The target is a bacterial 8-oxo-dGTP diphosphatase.

Target sequence: MQKVTAGLLVREGRVLIALRKAGKHMGRKWEFPGGKIQPGESPEECLRRELAEELDIEARIGGLVGTARWSNGVVDLEILLYRAEYLSGSFTLHDHEALAWVAPGQLESYDLADSDRELARQAINALQP

Starting minibinder sequence: MRTVFESPEIIVEVDGERATLPLDGRLTYFPSARVGEDQVTLFDEDGFEHVVAIRDYRRRLVR

Nothing here has been measured: every structure and every effect on binding is a computed prediction.

## Mutant 1: E49M

Is predicted binding impaired by E49M? No, it is roughly preserved. E49, in a binder loop, forms a salt bridge with the target's R11 and rests against its F91. Methionine keeps the F91 contact but has no charge to pair with R11, which suggests that the bridge is dispensable here. The starting sequence remains the best design so far.

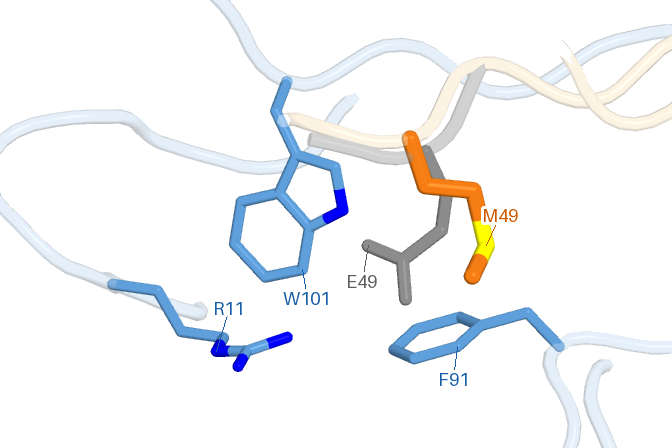
E49M near the target's R11, F91 and W101, with the old side chain in gray, the new one in orange and target residues in blue. Dashes in these pictures mark polar contacts in a single prediction; only those that persist from model to model count as bonds in the text.

## Mutant 2: F48V

If F48V is introduced, is binding predicted to drop? Yes, it is. The binder's loop residue F48 lies against the target's R11, E12, R14 and W101. With valine, the complex cannot be modelled reliably, so its contacts are unknown. A small branched side chain probably cannot cover the surface that the flat ring does. F48 stays.

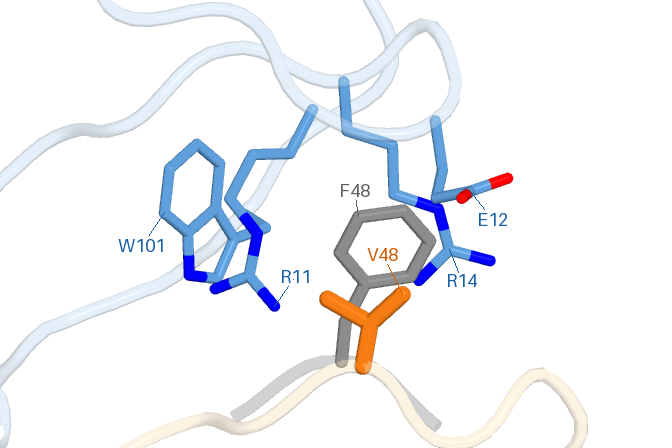
F48V beside the target's R11, E12, R14 and W101.

## Mutant 3: A53L

What is the verdict on A53L? Neutral, by prediction. A53, on a binder strand, touches the target's E97 and hydrogen-bonds to it backbone to backbone. Leucine keeps this arrangement and also reaches the target's L93. Elsewhere, the binder's R55 gains a salt bridge to E97, while its R26 loses a hydrogen bond to the target's Y110. The extra bulk seems to fit without helping, and the edit is not kept.

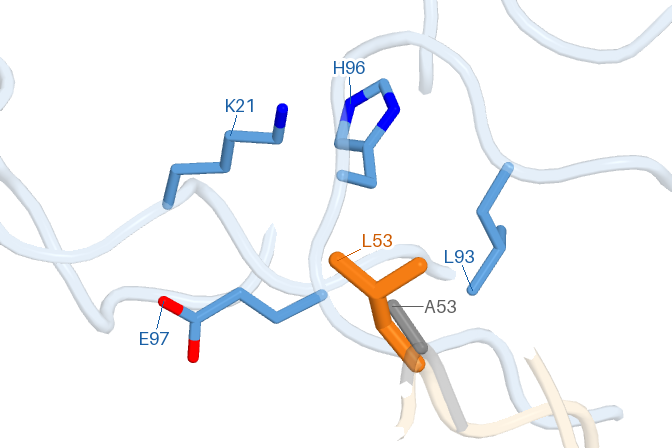
A53L with the target's K21, L93, H96 and E97.

## Mutant 4: D56P

How would you characterise the effect of D56P? Predicted binding is essentially unaltered. The binder's loop residue D56 sits near the target's E97, which is also negative. Proline removes that pairing but makes no lasting contact, and the binder's L23 comes away from the target's W30. Any relief of repulsion appears small or offset, so the starting design stands.

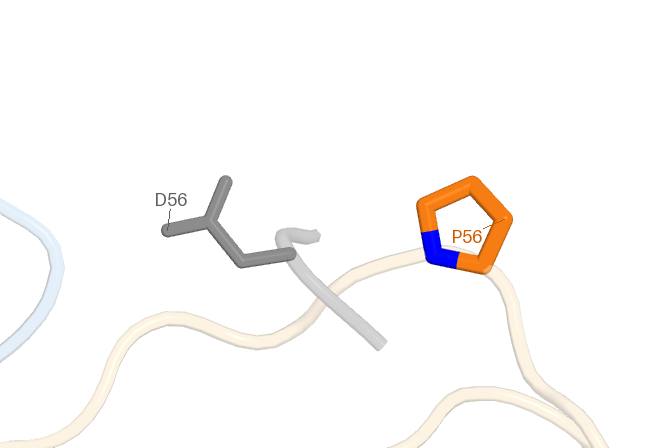
D56P, with the old binder laid onto the new pose and no target residue close enough to draw.

## Mutant 5: R26K and E49R

What do R26K and E49R do to binding? They are predicted to impair it. R26, on a binder strand, lies against the target's Q106 and Y110 and hydrogen-bonds to both, while E49 pairs with the target's R11. The mutant has no dependable modelled position. Lysine offers fewer hydrogen-bonding groups than arginine, and R49 could repel R11, but the effects cannot be separated. Neither edit is kept.

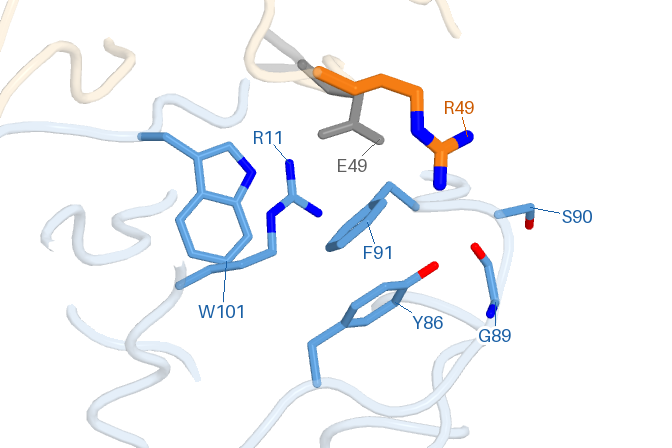
E49R laid onto the earlier design's pose, near target residues including R11, F91 and W101.

## Mutant 6: E49P and R55A

Do E49P and R55A impair predicted binding? Yes, they do. Proline cannot form the salt bridge from the binder's position 49 to the target's R11, and it restricts the loop's backbone. R55, also in a binder loop, has no stable target contact to lose. The mutant's placement is too uncertain to show what changes, and both edits are set aside.

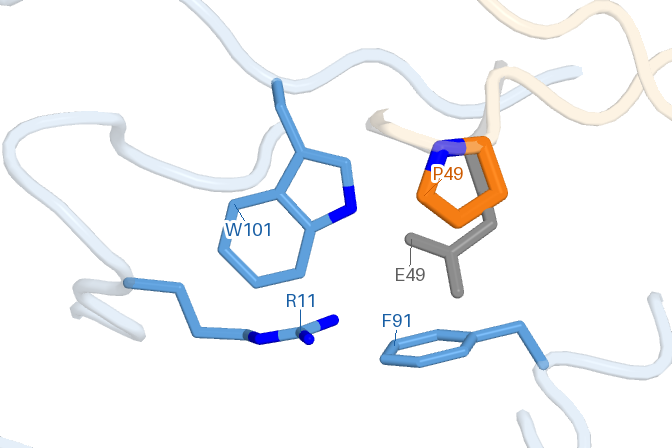
E49P beside the target's R11, F91 and W101.

## Mutant 7: I10R

Suppose I10R is introduced: is binding predicted to drop? No, it is predicted to rise sharply. I10, on a binder strand, has no lasting contact with the target, and arginine only grazes the target's L19 and E97. Meanwhile, the binder's L23 and R26 lose contact with the target's W30 and Q106, respectively. A positive charge near E97 may help, but the contacts do not explain so large a gain. This mutant becomes the best design so far.

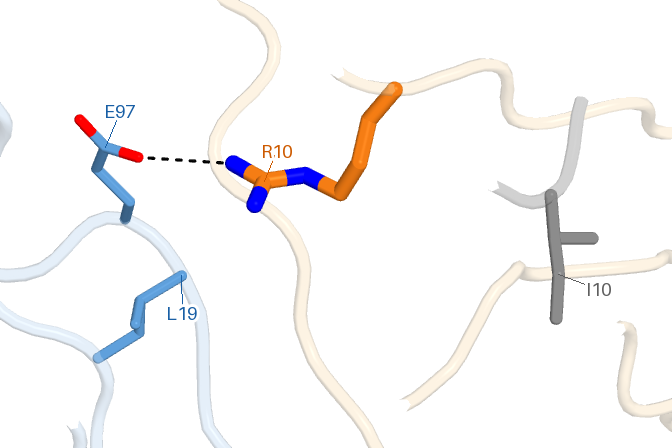
I10R near the target's L19 and E97, with the old binder laid onto the new pose.

## Mutant 8: E9D and E49P

What is the verdict on E9D with E49P? Strongly detrimental to predicted binding. In a binder loop, E9 both lies against the target's R28 and forms a salt bridge with it; the shorter aspartate keeps only the bridge. P49 gives up the target's R11 and F91 and merely brushes W101. Looser contact at both sites may contribute, though this mutant cannot apportion the loss. Neither edit is carried forward.

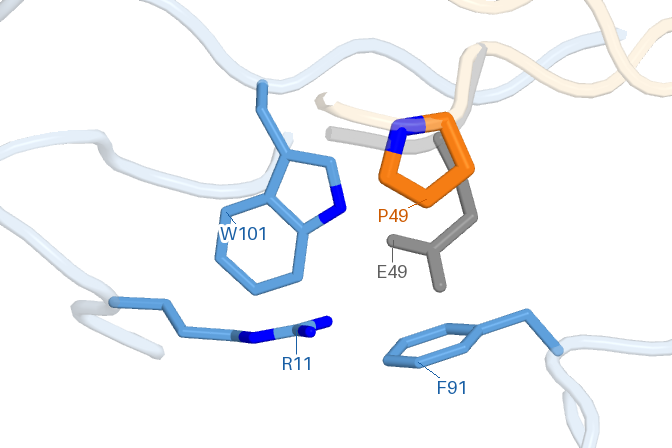
E49P with the target's R11, F91 and W101.

## Mutant 9: E49P

How would you characterise E49P alone? Unfavourable: predicted binding suffers. Proline loses the salt bridge to the target's R11 but stays against F91, and its backbone gains a hydrogen bond to W101. The binder's H50 also settles against W101. Since methionine lost the same bridge at no clear cost, proline's constraint on this version of the loop may be the more likely cause. The I10R design stands.

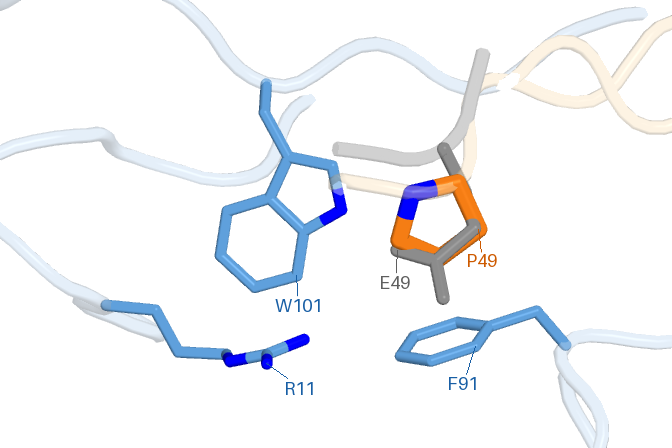
E49P next to the target's R11, F91 and W101.

## Mutant 10: E9D, P22F and R34E

What do E9D, P22F and R34E do to binding? They are predicted to enhance it. The binder's D9 keeps both the packing and the salt bridge with the target's R28. Positions 22 and 34, on binder strands, make no persistent target contact before or after. The binder's R10 now lies against the target's E97 and hydrogen-bonds to its backbone, despite nearing the positive R28. The benefit may be indirect, and this mutant cannot assign it to one edit. All three enter the best design so far.

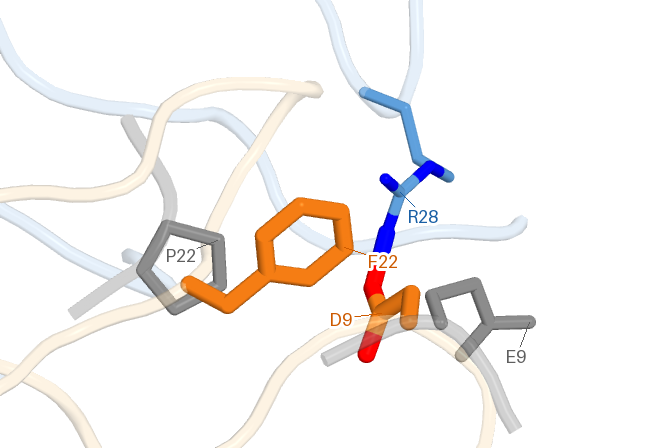
E9D and P22F, with the target's R28.

## Mutant 11: D44Q and F48D

Is predicted binding impaired by D44Q and F48D? Yes, severely. Glutamine removes the charge that pairs the binder's loop residue D44 with the target's R14. Aspartate replaces the ring that covers the target's R11, E12, R14 and W101 with a small charged group. No trustworthy pose emerges. The loss fits F48V in suggesting that the ring matters, although D44Q may contribute. Both edits are dropped.

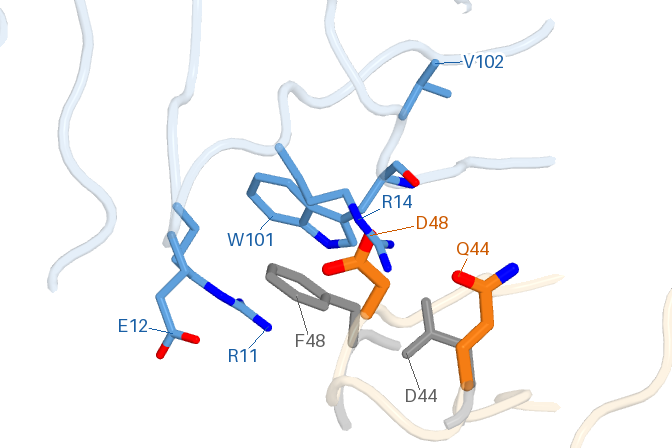
F48D and D44Q laid onto the earlier design's pose, near the target's R11, E12, R14, W101 and V102.

## Mutant 12: E49L and A53H

With E49L and A53H, is binding predicted to drop? Yes, steeply. Leucine lies against the target's F91 and W101 but loses the R11 salt bridge and the backbone hydrogen bond to W101. Histidine keeps the backbone pairing with the target's E97 and reaches L93. The binder's H50 leaves W101, and its R10 loses the hydrogen bond to E97. E49M and A53L made similar local contacts with little effect, so these wider shifts may matter more. Neither edit is kept.

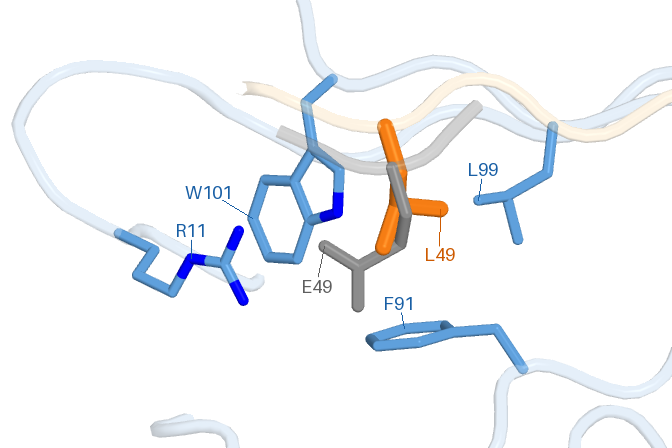
E49L among the target's R11, F91, L99 and W101.

## Mutant 13: D9E

What is the verdict on D9E? Neutral for predicted binding. Restoring glutamate keeps the salt bridge to the target's R28, though the packing against it goes, as do hydrogen bonds from the binder's R10, R26 and E49. Either acid appears to serve here, which suggests that the gain in mutant 10 owes more to P22F, R34E or both. D9 stays.

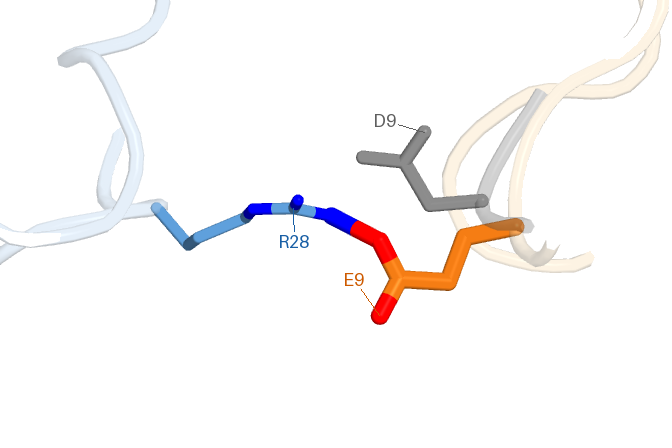
D9E beside the target's R28.

## Mutant 14: Q39Y

How would you characterise the effect of Q39Y? It is predicted to be unfavourable. Q39, on a binder strand, hydrogen-bonds to the target's backbone at F91 and L93. Tyrosine keeps the L93 bond and lies against T92 and L93, but loses the F91 bond. The binder's R55 also approaches the target's like-charged K21. Glutamine's amide, both donor and acceptor, probably matches this exposed backbone better than a bulky ring. Q39 stays.

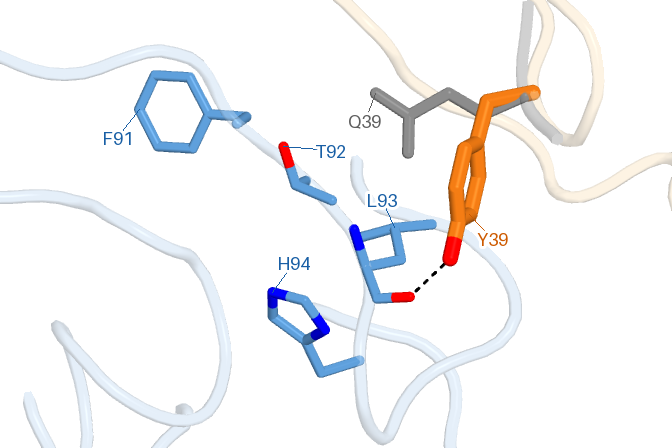
Q39Y against the target's F91, T92, L93 and H94.

## Mutant 15: R26Y, E49V and V51I

What do R26Y, E49V and V51I do to binding? They are predicted to impair it greatly. The binder's R26 now hydrogen-bonds to the target's S109 and rests on Y110, whereas tyrosine holds no stable contact. V49 loses the target's R11 and F91 and only skims L99 and W101. On a binder strand, I51 keeps valine's backbone bond to the target's L99 and its contact with L93, but shifts its packing from L99 to F91. Any of these could contribute, and none is kept.

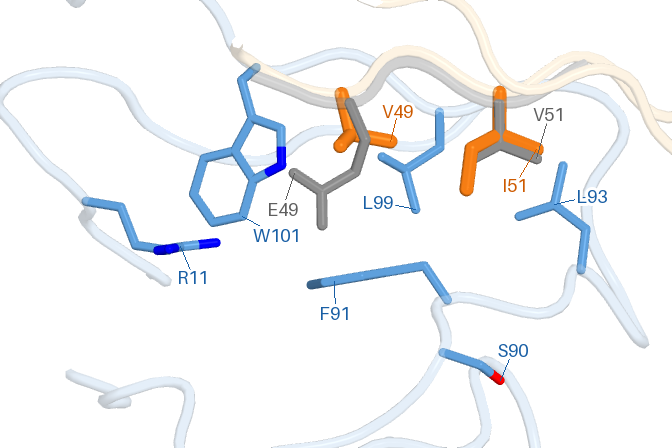
V51I and E49V near target residues including R11, F91, L93, L99 and W101.

## Mutant 16: Q39E and E49D

Do Q39E and E49D impair predicted binding? Yes, they weaken it. Like tyrosine, glutamate at the binder's position 39 lies against the target's T92 and L93 and keeps the L93 hydrogen bond but loses the one to F91, plausibly because it lacks the amide's donor. The shorter D49 retains its links to the target's R11 and W101 but no longer reaches F91. Both edits loosen the hold on F91, a possible shared cause, and both are discarded.

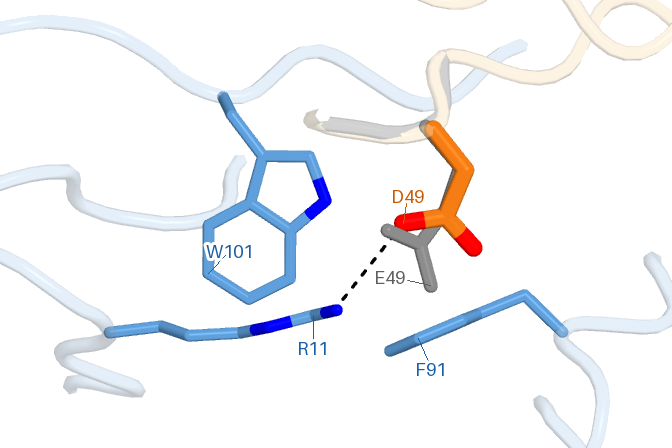
E49D with the target's R11, F91 and W101.

## Mutant 17: D46P and E49P

Assuming D46P and E49P are introduced, is binding predicted to drop? No, it is predicted to rise. The prolines remove the binder's salt bridges from D46 to the target's R14 and from E49 to its R11. However, the binder's E45 now pairs with R14, and its G47 backbone hydrogen-bonds to R11. P46 makes no lasting contact, while P49 lies against the target's F91 and W101 and keeps the backbone bond to W101. E49P alone hurt an earlier design, so the prolines may shape the loop together, though D46P is never tested alone. Both edits are kept.

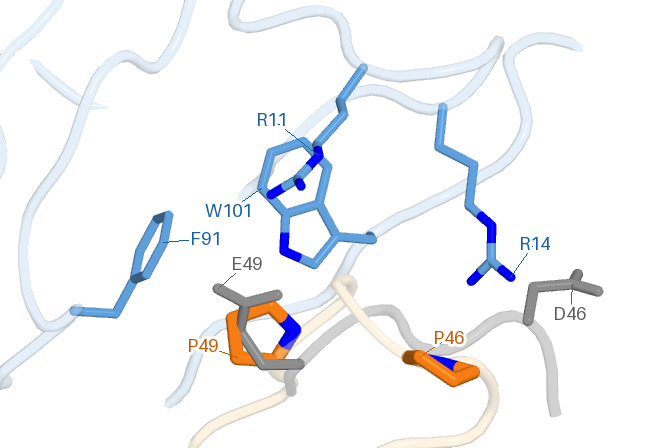
E49P and D46P near the target's R11, R14, F91 and W101.

## What the predictions favor

The best design overall is mutant 17, which carries E9D, I10R, P22F, R34E, D46P and E49P. Its interface is modelled with confidence, and it is predicted to bind far better than the start.

Final sequence: MRTVFESPDRIVEVDGERATLFLDGRLTYFPSAEVGEDQVTLFDEPGFPHVVAIRDYRRRLVR

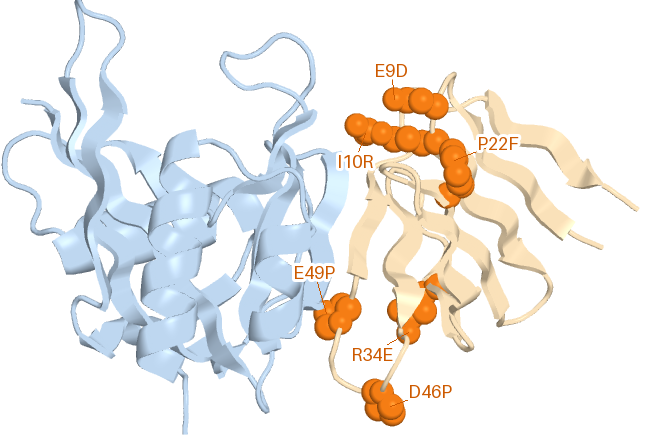
The final complex, with the target in pale blue, the binder in pale orange and side chains that differ from the start as orange spheres.

The predictions favor a binder strand that pairs, through V51 and A53, with the target's backbone at L99 and E97, while the binder's H50 lies against A100 and W101. Small nonpolar side chains suffice at 51 and 53. The preceding loop appears to need a large ring at 48 to cover the target's R11, E12, R14 and W101. Its acids at 44 and 45 meet R14, and the prolines at 46 and 49 are favored as a pair.

Around this core, the predictions favor glutamine at 39 for the target's F91 and L93 backbone, and either acid at 9 for its R28. Arginine at 10 gives the clearest single-edit gain and ends in a salt bridge with the target's E97. Arginine at 26, facing the target's S109 and Y110, is worth keeping, though its replacements are only tested alongside other edits. F22 and E34 belong to the favored design without steadily touching the target.

The predictions argue against shrinking F48, replacing Q39 with a ring or an acid, and placing proline at 49 without the one at 46.